Interviewer: The target is a DUF3906 family protein from Bacillota, possibly one domain of it: MRRIQFACLEQTIHFTMKEDIPHDEAQHYLRLEVEEYKNRMQAKRVKHRVLEEIEQPDGTILLKIKKQYNAYPCGTYLED

The starting nanobody, numbered sequentially rather than by an antibody scheme, is: QVQLVESGGGLVQAGGSLRLSCAASGSTLRFYSFGWYRQAPGKQRELVAAITFPRYTKYADSVKGRFTISRDNAKNTVYLQMNSLKPGDTAVYYCNLRPVFTYDDDEYWGQGTQVTVSS

Designer: All structures and binding effects here come from computation, not measurement.

Interviewer: The first mutant is Phe31His + Tyr103Met + Asp105Asn. In the binder's CDR1, Phe31 rests on target Tyr29, Leu32 and Glu33. In CDR3, Tyr103 contacts target Ile13, Phe15, Glu33 and Tyr37 and hydrogen-bonds to Glu33 and Arg40, while Asp105 grazes Lys18. Does this strengthen or weaken the complex?

Designer: It is predicted to weaken it greatly, leaving no reliable pose. Methionine lacks Tyr103's ring and hydroxyl, a plausible cause, though three mutations share the blame.

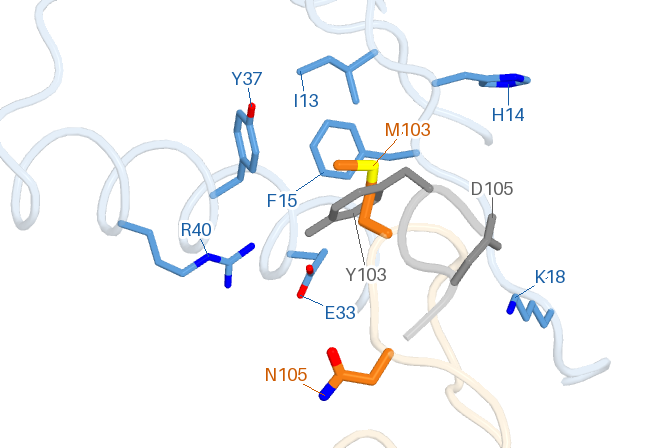
Tyr103Met + Asp105Asn near target Phe15, Lys18 and Glu33, with old side chains gray, new ones orange and target residues blue. The close-ups each come from a single predicted structure, whose polar contacts are dashed; the text follows the consensus of the predictions, so the two can differ.

Interviewer: Binder Phe53, in CDR2, lies against target Met17 and Tyr29, and Tyr103 has its bonds to Glu33 and Arg40. Is Phe53Val + Tyr103Phe likely to harm binding?

Designer: Yes, likely harmful, and the pose becomes uncertain. Valine has less reach and phenylalanine has no hydroxyl to bond with; either could matter.

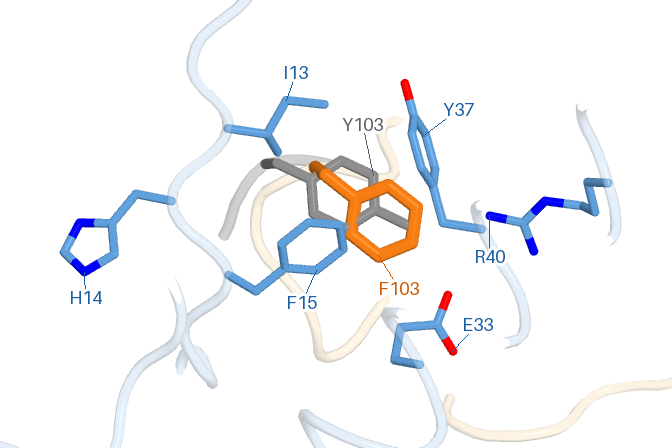
Tyr103Phe with target Ile13, Phe15, Glu33 and Arg40.

Interviewer: In CDR3, Val100 touches target Met17 and bonds backbone to backbone with Lys18, which Asp105 brushes. Should Val100Glu + Asp105Thr keep, gain or lose binding?

Designer: It is expected to lose a great deal, with no dependable pose. Glutamate may sit poorly between greasy Met17 and acidic Glu19, but its effect isn't isolated.

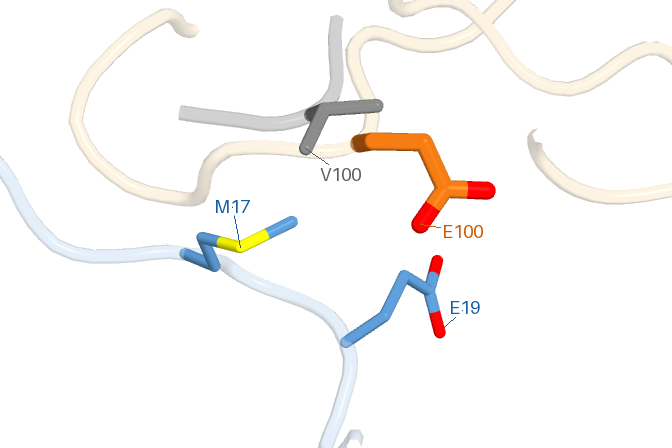
Val100Glu overlaid on the earlier pose, beside target Met17 and Glu19.

Interviewer: Predict the consequence of Pro99Ile + Thr102Arg + Tyr103Phe, all in CDR3. Pro99's backbone bonds to target Lys18, Thr102 hydrogen-bonds to Thr16 and nestles along Thr16 to Lys18, and Tyr103 bonds to Glu33 and Arg40.

Designer: Probably much weaker engagement; the model cannot place it confidently. A long arginine seems unlikely to reproduce threonine's close bonding, though the other mutations may contribute.

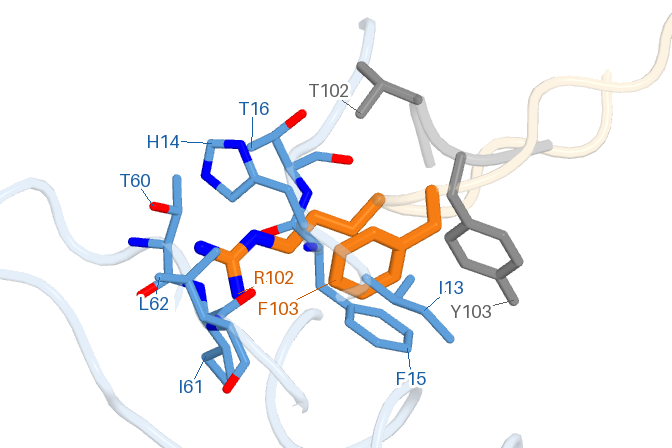
Tyr103Phe + Thr102Arg overlaid on the earlier pose, near target Ile13, Phe15 and Thr16.

Interviewer: In CDR2, Phe53 contacts target Met17 and Tyr29, and Tyr56 hydrogen-bonds to Glu25. Does Phe53Tyr + Tyr56Trp strengthen or weaken the complex?

Designer: The prediction is a far weaker complex, without a trustworthy pose. Both side chains grow, so crowding is one possibility.

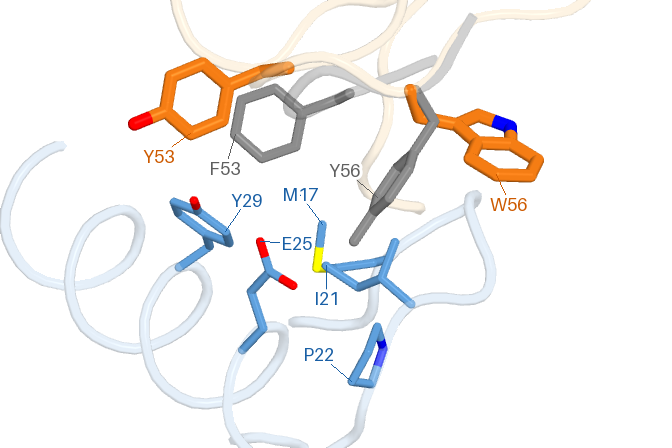
Tyr56Trp + Phe53Tyr overlaid on the earlier pose, near target Met17, Glu25 and Tyr29.

Interviewer: Arg55, in CDR2, forms a salt bridge with target Glu25, and Pro99 has its backbone bond to Lys18. Is Arg55His + Pro99Ser likely to be harmful?

Designer: No, likely beneficial, and it becomes the running best. His55 only skims Glu25, while Ser99 keeps the backbone bond. Binder Tyr56 gains contact with Pro22 and binder Lys58 pairs with Glu19, although Phe53 leaves Met17 and Phe101 leaves Tyr29. The loops may settle differently, but neither mutation can be credited alone.

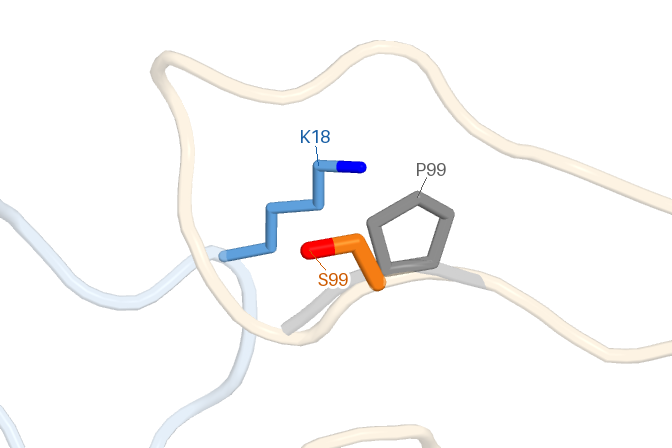
Pro99Ser beside target Lys18.

Interviewer: On that new background, CDR2's Thr52 touches target Glu19. In CDR3, Arg98 pairs with Glu19 but lies near positive Lys18, and Phe101 sits against Met17, Leu30 and Glu33. Should Thr52Gly + Arg98Glu + Phe101Tyr keep, gain or lose binding?

Designer: It is likely to lose heavily, and no clear pose emerges. Reversing the charge might suit Lys18 but should repel Glu19. Glycine also gives up packing, and tyrosine brings a hydroxyl to a largely greasy site.

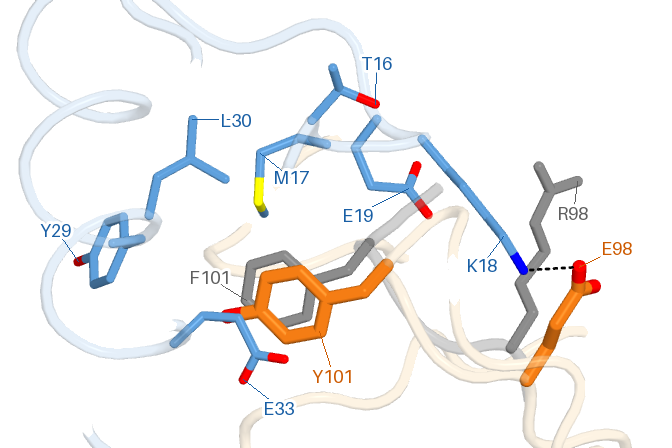
Phe101Tyr + Arg98Glu near target Met17, Lys18, Glu19 and Leu30.

Interviewer: Predict the consequence of Arg30Pro + Phe101Arg. Arg30, in CDR1, just reaches target Leu32, and Phe101 contacts Met17, Leu30 and Glu33.

Designer: Probably far weaker engagement, with the pose unresolved. Even with Glu33 nearby, arginine seems a poor partner for Met17 and Leu30, and proline could distort CDR1.

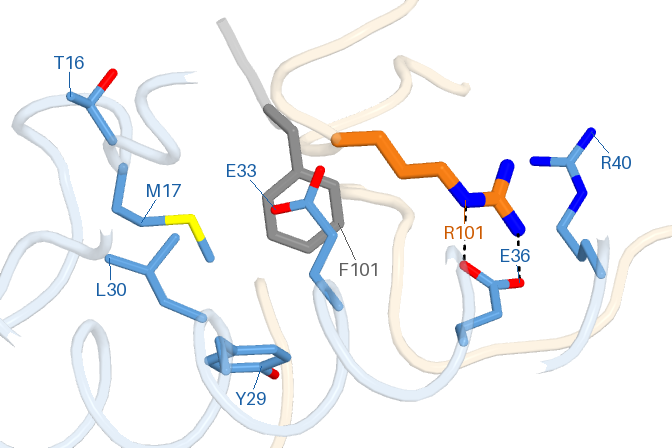
Phe101Arg among target Met17, Leu30 and Glu33.

Interviewer: Pro54, in CDR2, leans on target Tyr29. Does Pro54Gln strengthen or weaken the complex?

Designer: It weakens the modelled complex sharply, and no convincing pose remains. This mutation comes alone, so the position matters. Proline probably both shapes the loop and offers a compact surface to the aromatic ring.

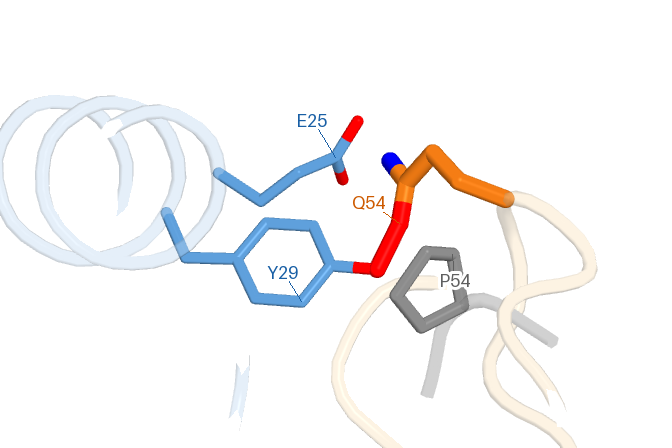
Pro54Gln near target Glu25 and Tyr29.

Interviewer: Binder Arg98 has its salt bridge to target Glu19, close to Lys18, and Thr102 bonds to Thr16 and touches Lys18. Is Arg98Asp + Thr102Trp likely to be harmful?

Designer: Yes, likely very harmful, with no credible placement. Aspartate would face another acid, and tryptophan is bulky and lacks threonine's hydroxyl. Their effects can't be separated.

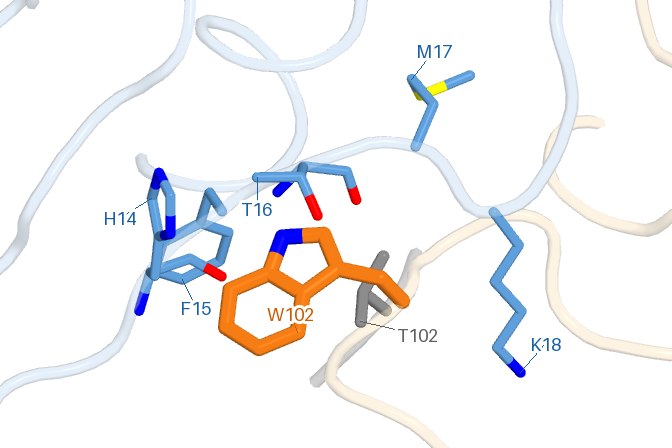
Thr102Trp overlaid on the earlier pose, along target His14 to Lys18.

Interviewer: Binder Ser99 bonds to target Lys18 through its backbone. Should Ser99Tyr keep, gain or lose binding?

Designer: It is predicted to lose a lot, and the pose is no longer secure. Proline and serine both fit here, so I suspect a large ring has too little room.

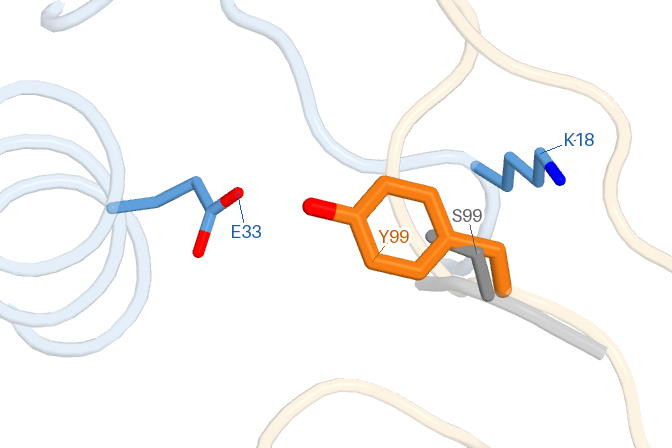
Ser99Tyr overlaid on the earlier pose, near target Lys18 and Glu33.

Interviewer: Binder Tyr56 lies over target Ile21, Pro22 and Glu25 and hydrogen-bonds to Glu25. Predict the consequence of Tyr56Arg.

Designer: Probably stronger engagement, making this the running best. Arg56 merely brushes Asp20, so direct contacts don't explain the gain. A positive charge may suit a neighborhood containing Glu19, Asp20 and Glu25.

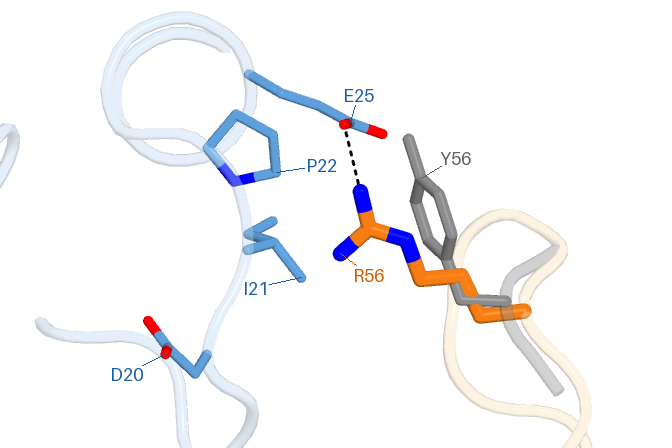
Tyr56Arg near target Asp20, Ile21, Pro22 and Glu25.

Interviewer: With Arg56 carried forward, Phe101 still meets target Met17, Leu30 and Glu33. Does Phe101Met strengthen or weaken the complex?

Designer: It is computed to weaken it severely, with no firm pose. Methionine is hydrophobic too, so this single mutation suggests that the site needs phenylalanine's flat, rigid shape.

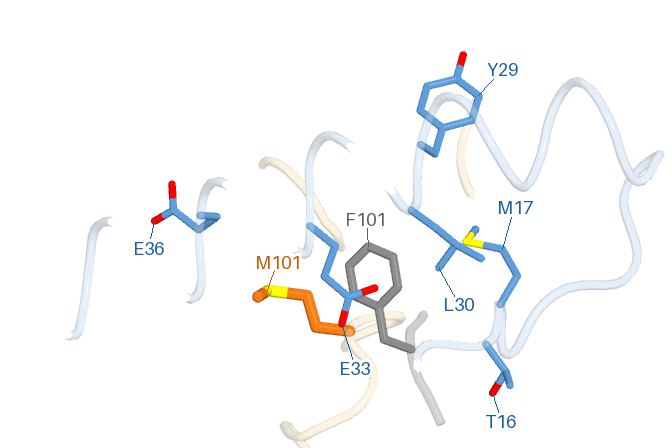
Phe101Met among target Met17, Tyr29, Leu30 and Glu33.

Interviewer: Binder Phe31 now touches target Leu32, and Phe101 sits by Met17, Leu30 and Glu33. Is Phe31Tyr + Phe101Asp likely to be harmful?

Designer: Yes, likely very harmful, and its placement is uncertain. Aspartate would remove the ring and put an acid beside Glu33. That could suffice, so we learn little about Tyr31.

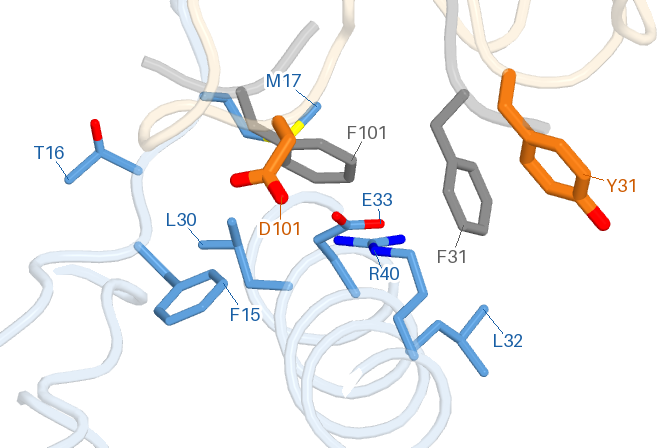
Phe101Asp + Phe31Tyr overlaid on the earlier pose, near target Met17, Leu32 and Glu33.

Interviewer: Binder Tyr32 and Phe34, in CDR1, have no lasting contact with the target, while Thr52 touches Glu19. Should Tyr32Lys + Phe34Val + Thr52Ser keep, gain or lose binding?

Designer: It is likely to gain binding, and all three mutations enter the running best. Ser52 hydrogen-bonds to Glu19 and Phe101 regains Tyr29, while Lys58 loses its salt bridge to Glu19. Lys32 and Val34 make no stable contact either. The new bond may help, but so might a reshaped CDR1.

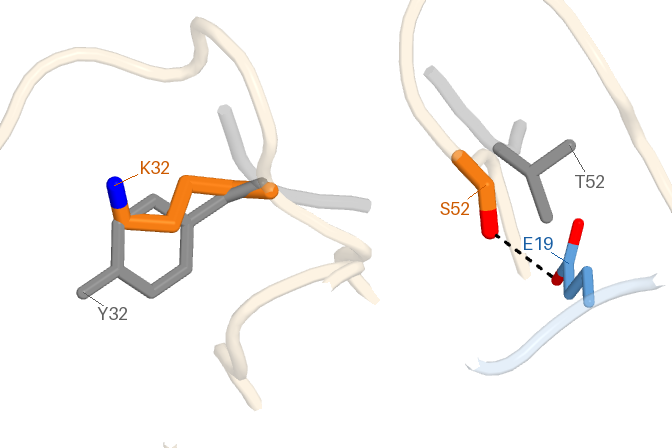
Thr52Ser + Tyr32Lys, with target Glu19.

Interviewer: Binder Phe53 and Pro54 both rest on target Tyr29. Predict the consequence of Phe53Tyr + Pro54Tyr.

Designer: Probably weaker engagement. Tyr54 spreads over Glu19, Ile21 and Tyr29, and binder Arg30 pairs with Glu36, but Tyr53 hardly reaches Tyr29 and Ser52 loses its bond to Glu19. The extra contacts apparently don't repay disturbing CDR2.

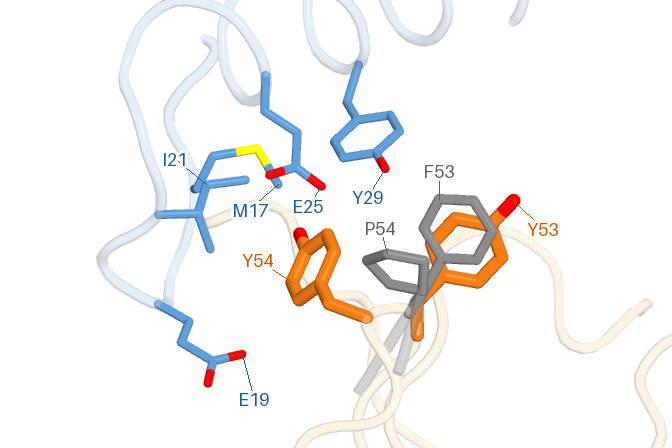
Pro54Tyr + Phe53Tyr near target Glu19, Ile21 and Tyr29.

Interviewer: In the running best, Phe31 contacts target Tyr29 and Leu32, and Arg56 now lies against Ile21. Does Phe31Val + Arg56Tyr strengthen or weaken the complex?

Designer: It is predicted to weaken it greatly. Neither new residue holds a steady contact, although Thr102 picks up Met17. Valine is probably too short to reach the helix, and restoring tyrosine undoes an earlier gain.

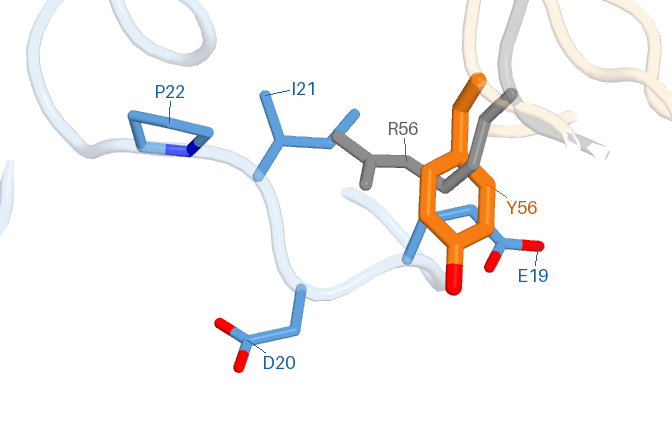
Arg56Tyr near target Glu19, Asp20, Ile21 and Pro22.

Interviewer: Binder Val100 touches target Met17 and bonds to Lys18's backbone. Tyr103 contacts Ile13, Phe15, Glu33 and Tyr37 and bonds to Glu33 and Arg40. Is Val100Ala + Tyr103Phe likely to be harmful?

Designer: Yes, likely very harmful. Ala100 keeps the backbone bond but loses Met17, and Phe103 retains only Ile13. CDR2 adds contacts with Met17, Glu19 and Ile21 without compensating. The hydroxyl may be what seats Tyr103's ring, though Tyr103Phe never appears alone.

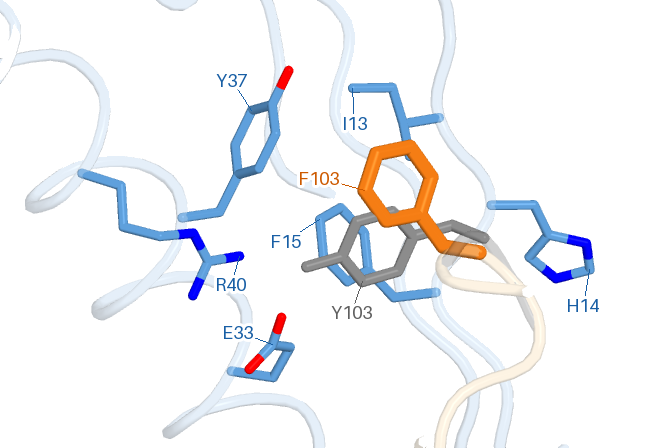
Tyr103Phe with target Ile13, Phe15, Glu33, Tyr37 and Arg40.

Interviewer: Ser99 still has its backbone bond to target Lys18. Should Ser99Gln keep, gain or lose binding?

Designer: It is expected to lose a great deal. Gln99 keeps that bond, so the contacts don't account for the drop. As with tyrosine, a larger side chain may strain the loop.

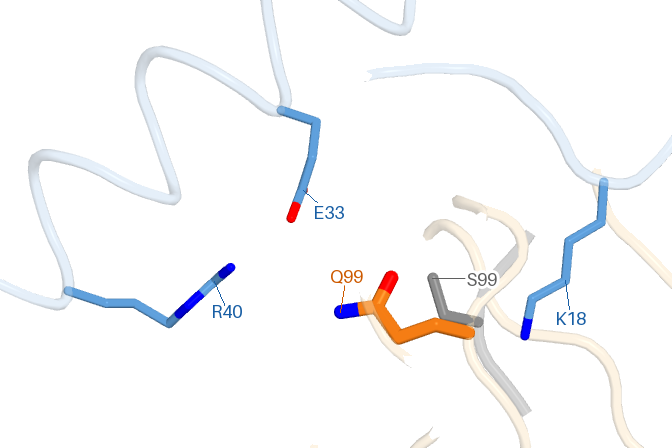
Ser99Gln near target Lys18, Glu33 and Arg40.

Interviewer: Which design comes out best overall?

Designer: The one carrying Tyr32Lys + Phe34Val + Thr52Ser + Arg55His + Tyr56Arg + Pro99Ser. It is predicted to be far better than the start, with a confidently modelled interface.

Its sequence is: QVQLVESGGGLVQAGGSLRLSCAASGSTLRFKSVGWYRQAPGKQRELVAAISFPHRTKYADSVKGRFTISRDNAKNTVYLQMNSLKPGDTAVYYCNLRSVFTYDDDEYWGQGTQVTVSS

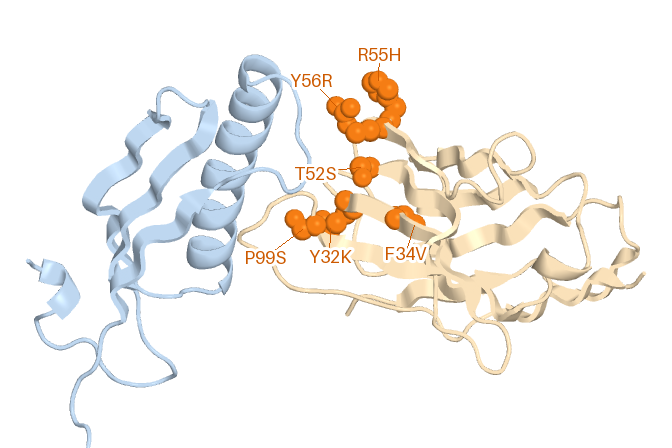
The whole final complex, with the target pale blue, the binder pale orange and side chains that differ from the start as orange spheres.

Interviewer: What does this target want from a binder?

Designer: The predictions favor a CDR3 that follows target Thr16 to Lys18, with backbone hydrogen bonds from binder positions 99, 100, 102 and 104. They prefer a small residue at 99, valine at 100 against Met17, and threonine at 102 bonding to Thr16. Phe101 supplies a ring against Met17, Tyr29, Leu30 and Glu33, while Tyr103 combines packing on Ile13, Phe15 and Tyr37 with bonds to Glu33 and Arg40.

Around that core, they favor Phe31, Phe53 and Pro54 against the helix bearing target Tyr29, serine at 52 bonding to Glu19, and arginine at 56 beside the acidic loop. Single mutations argue most clearly against enlarging position 99, putting glutamine in place of Pro54 or swapping Phe101's ring for a flexible chain. Combined mutations also caution against acids at 98, 100 or 101, bulk at 102, and losing Tyr103's hydroxyl.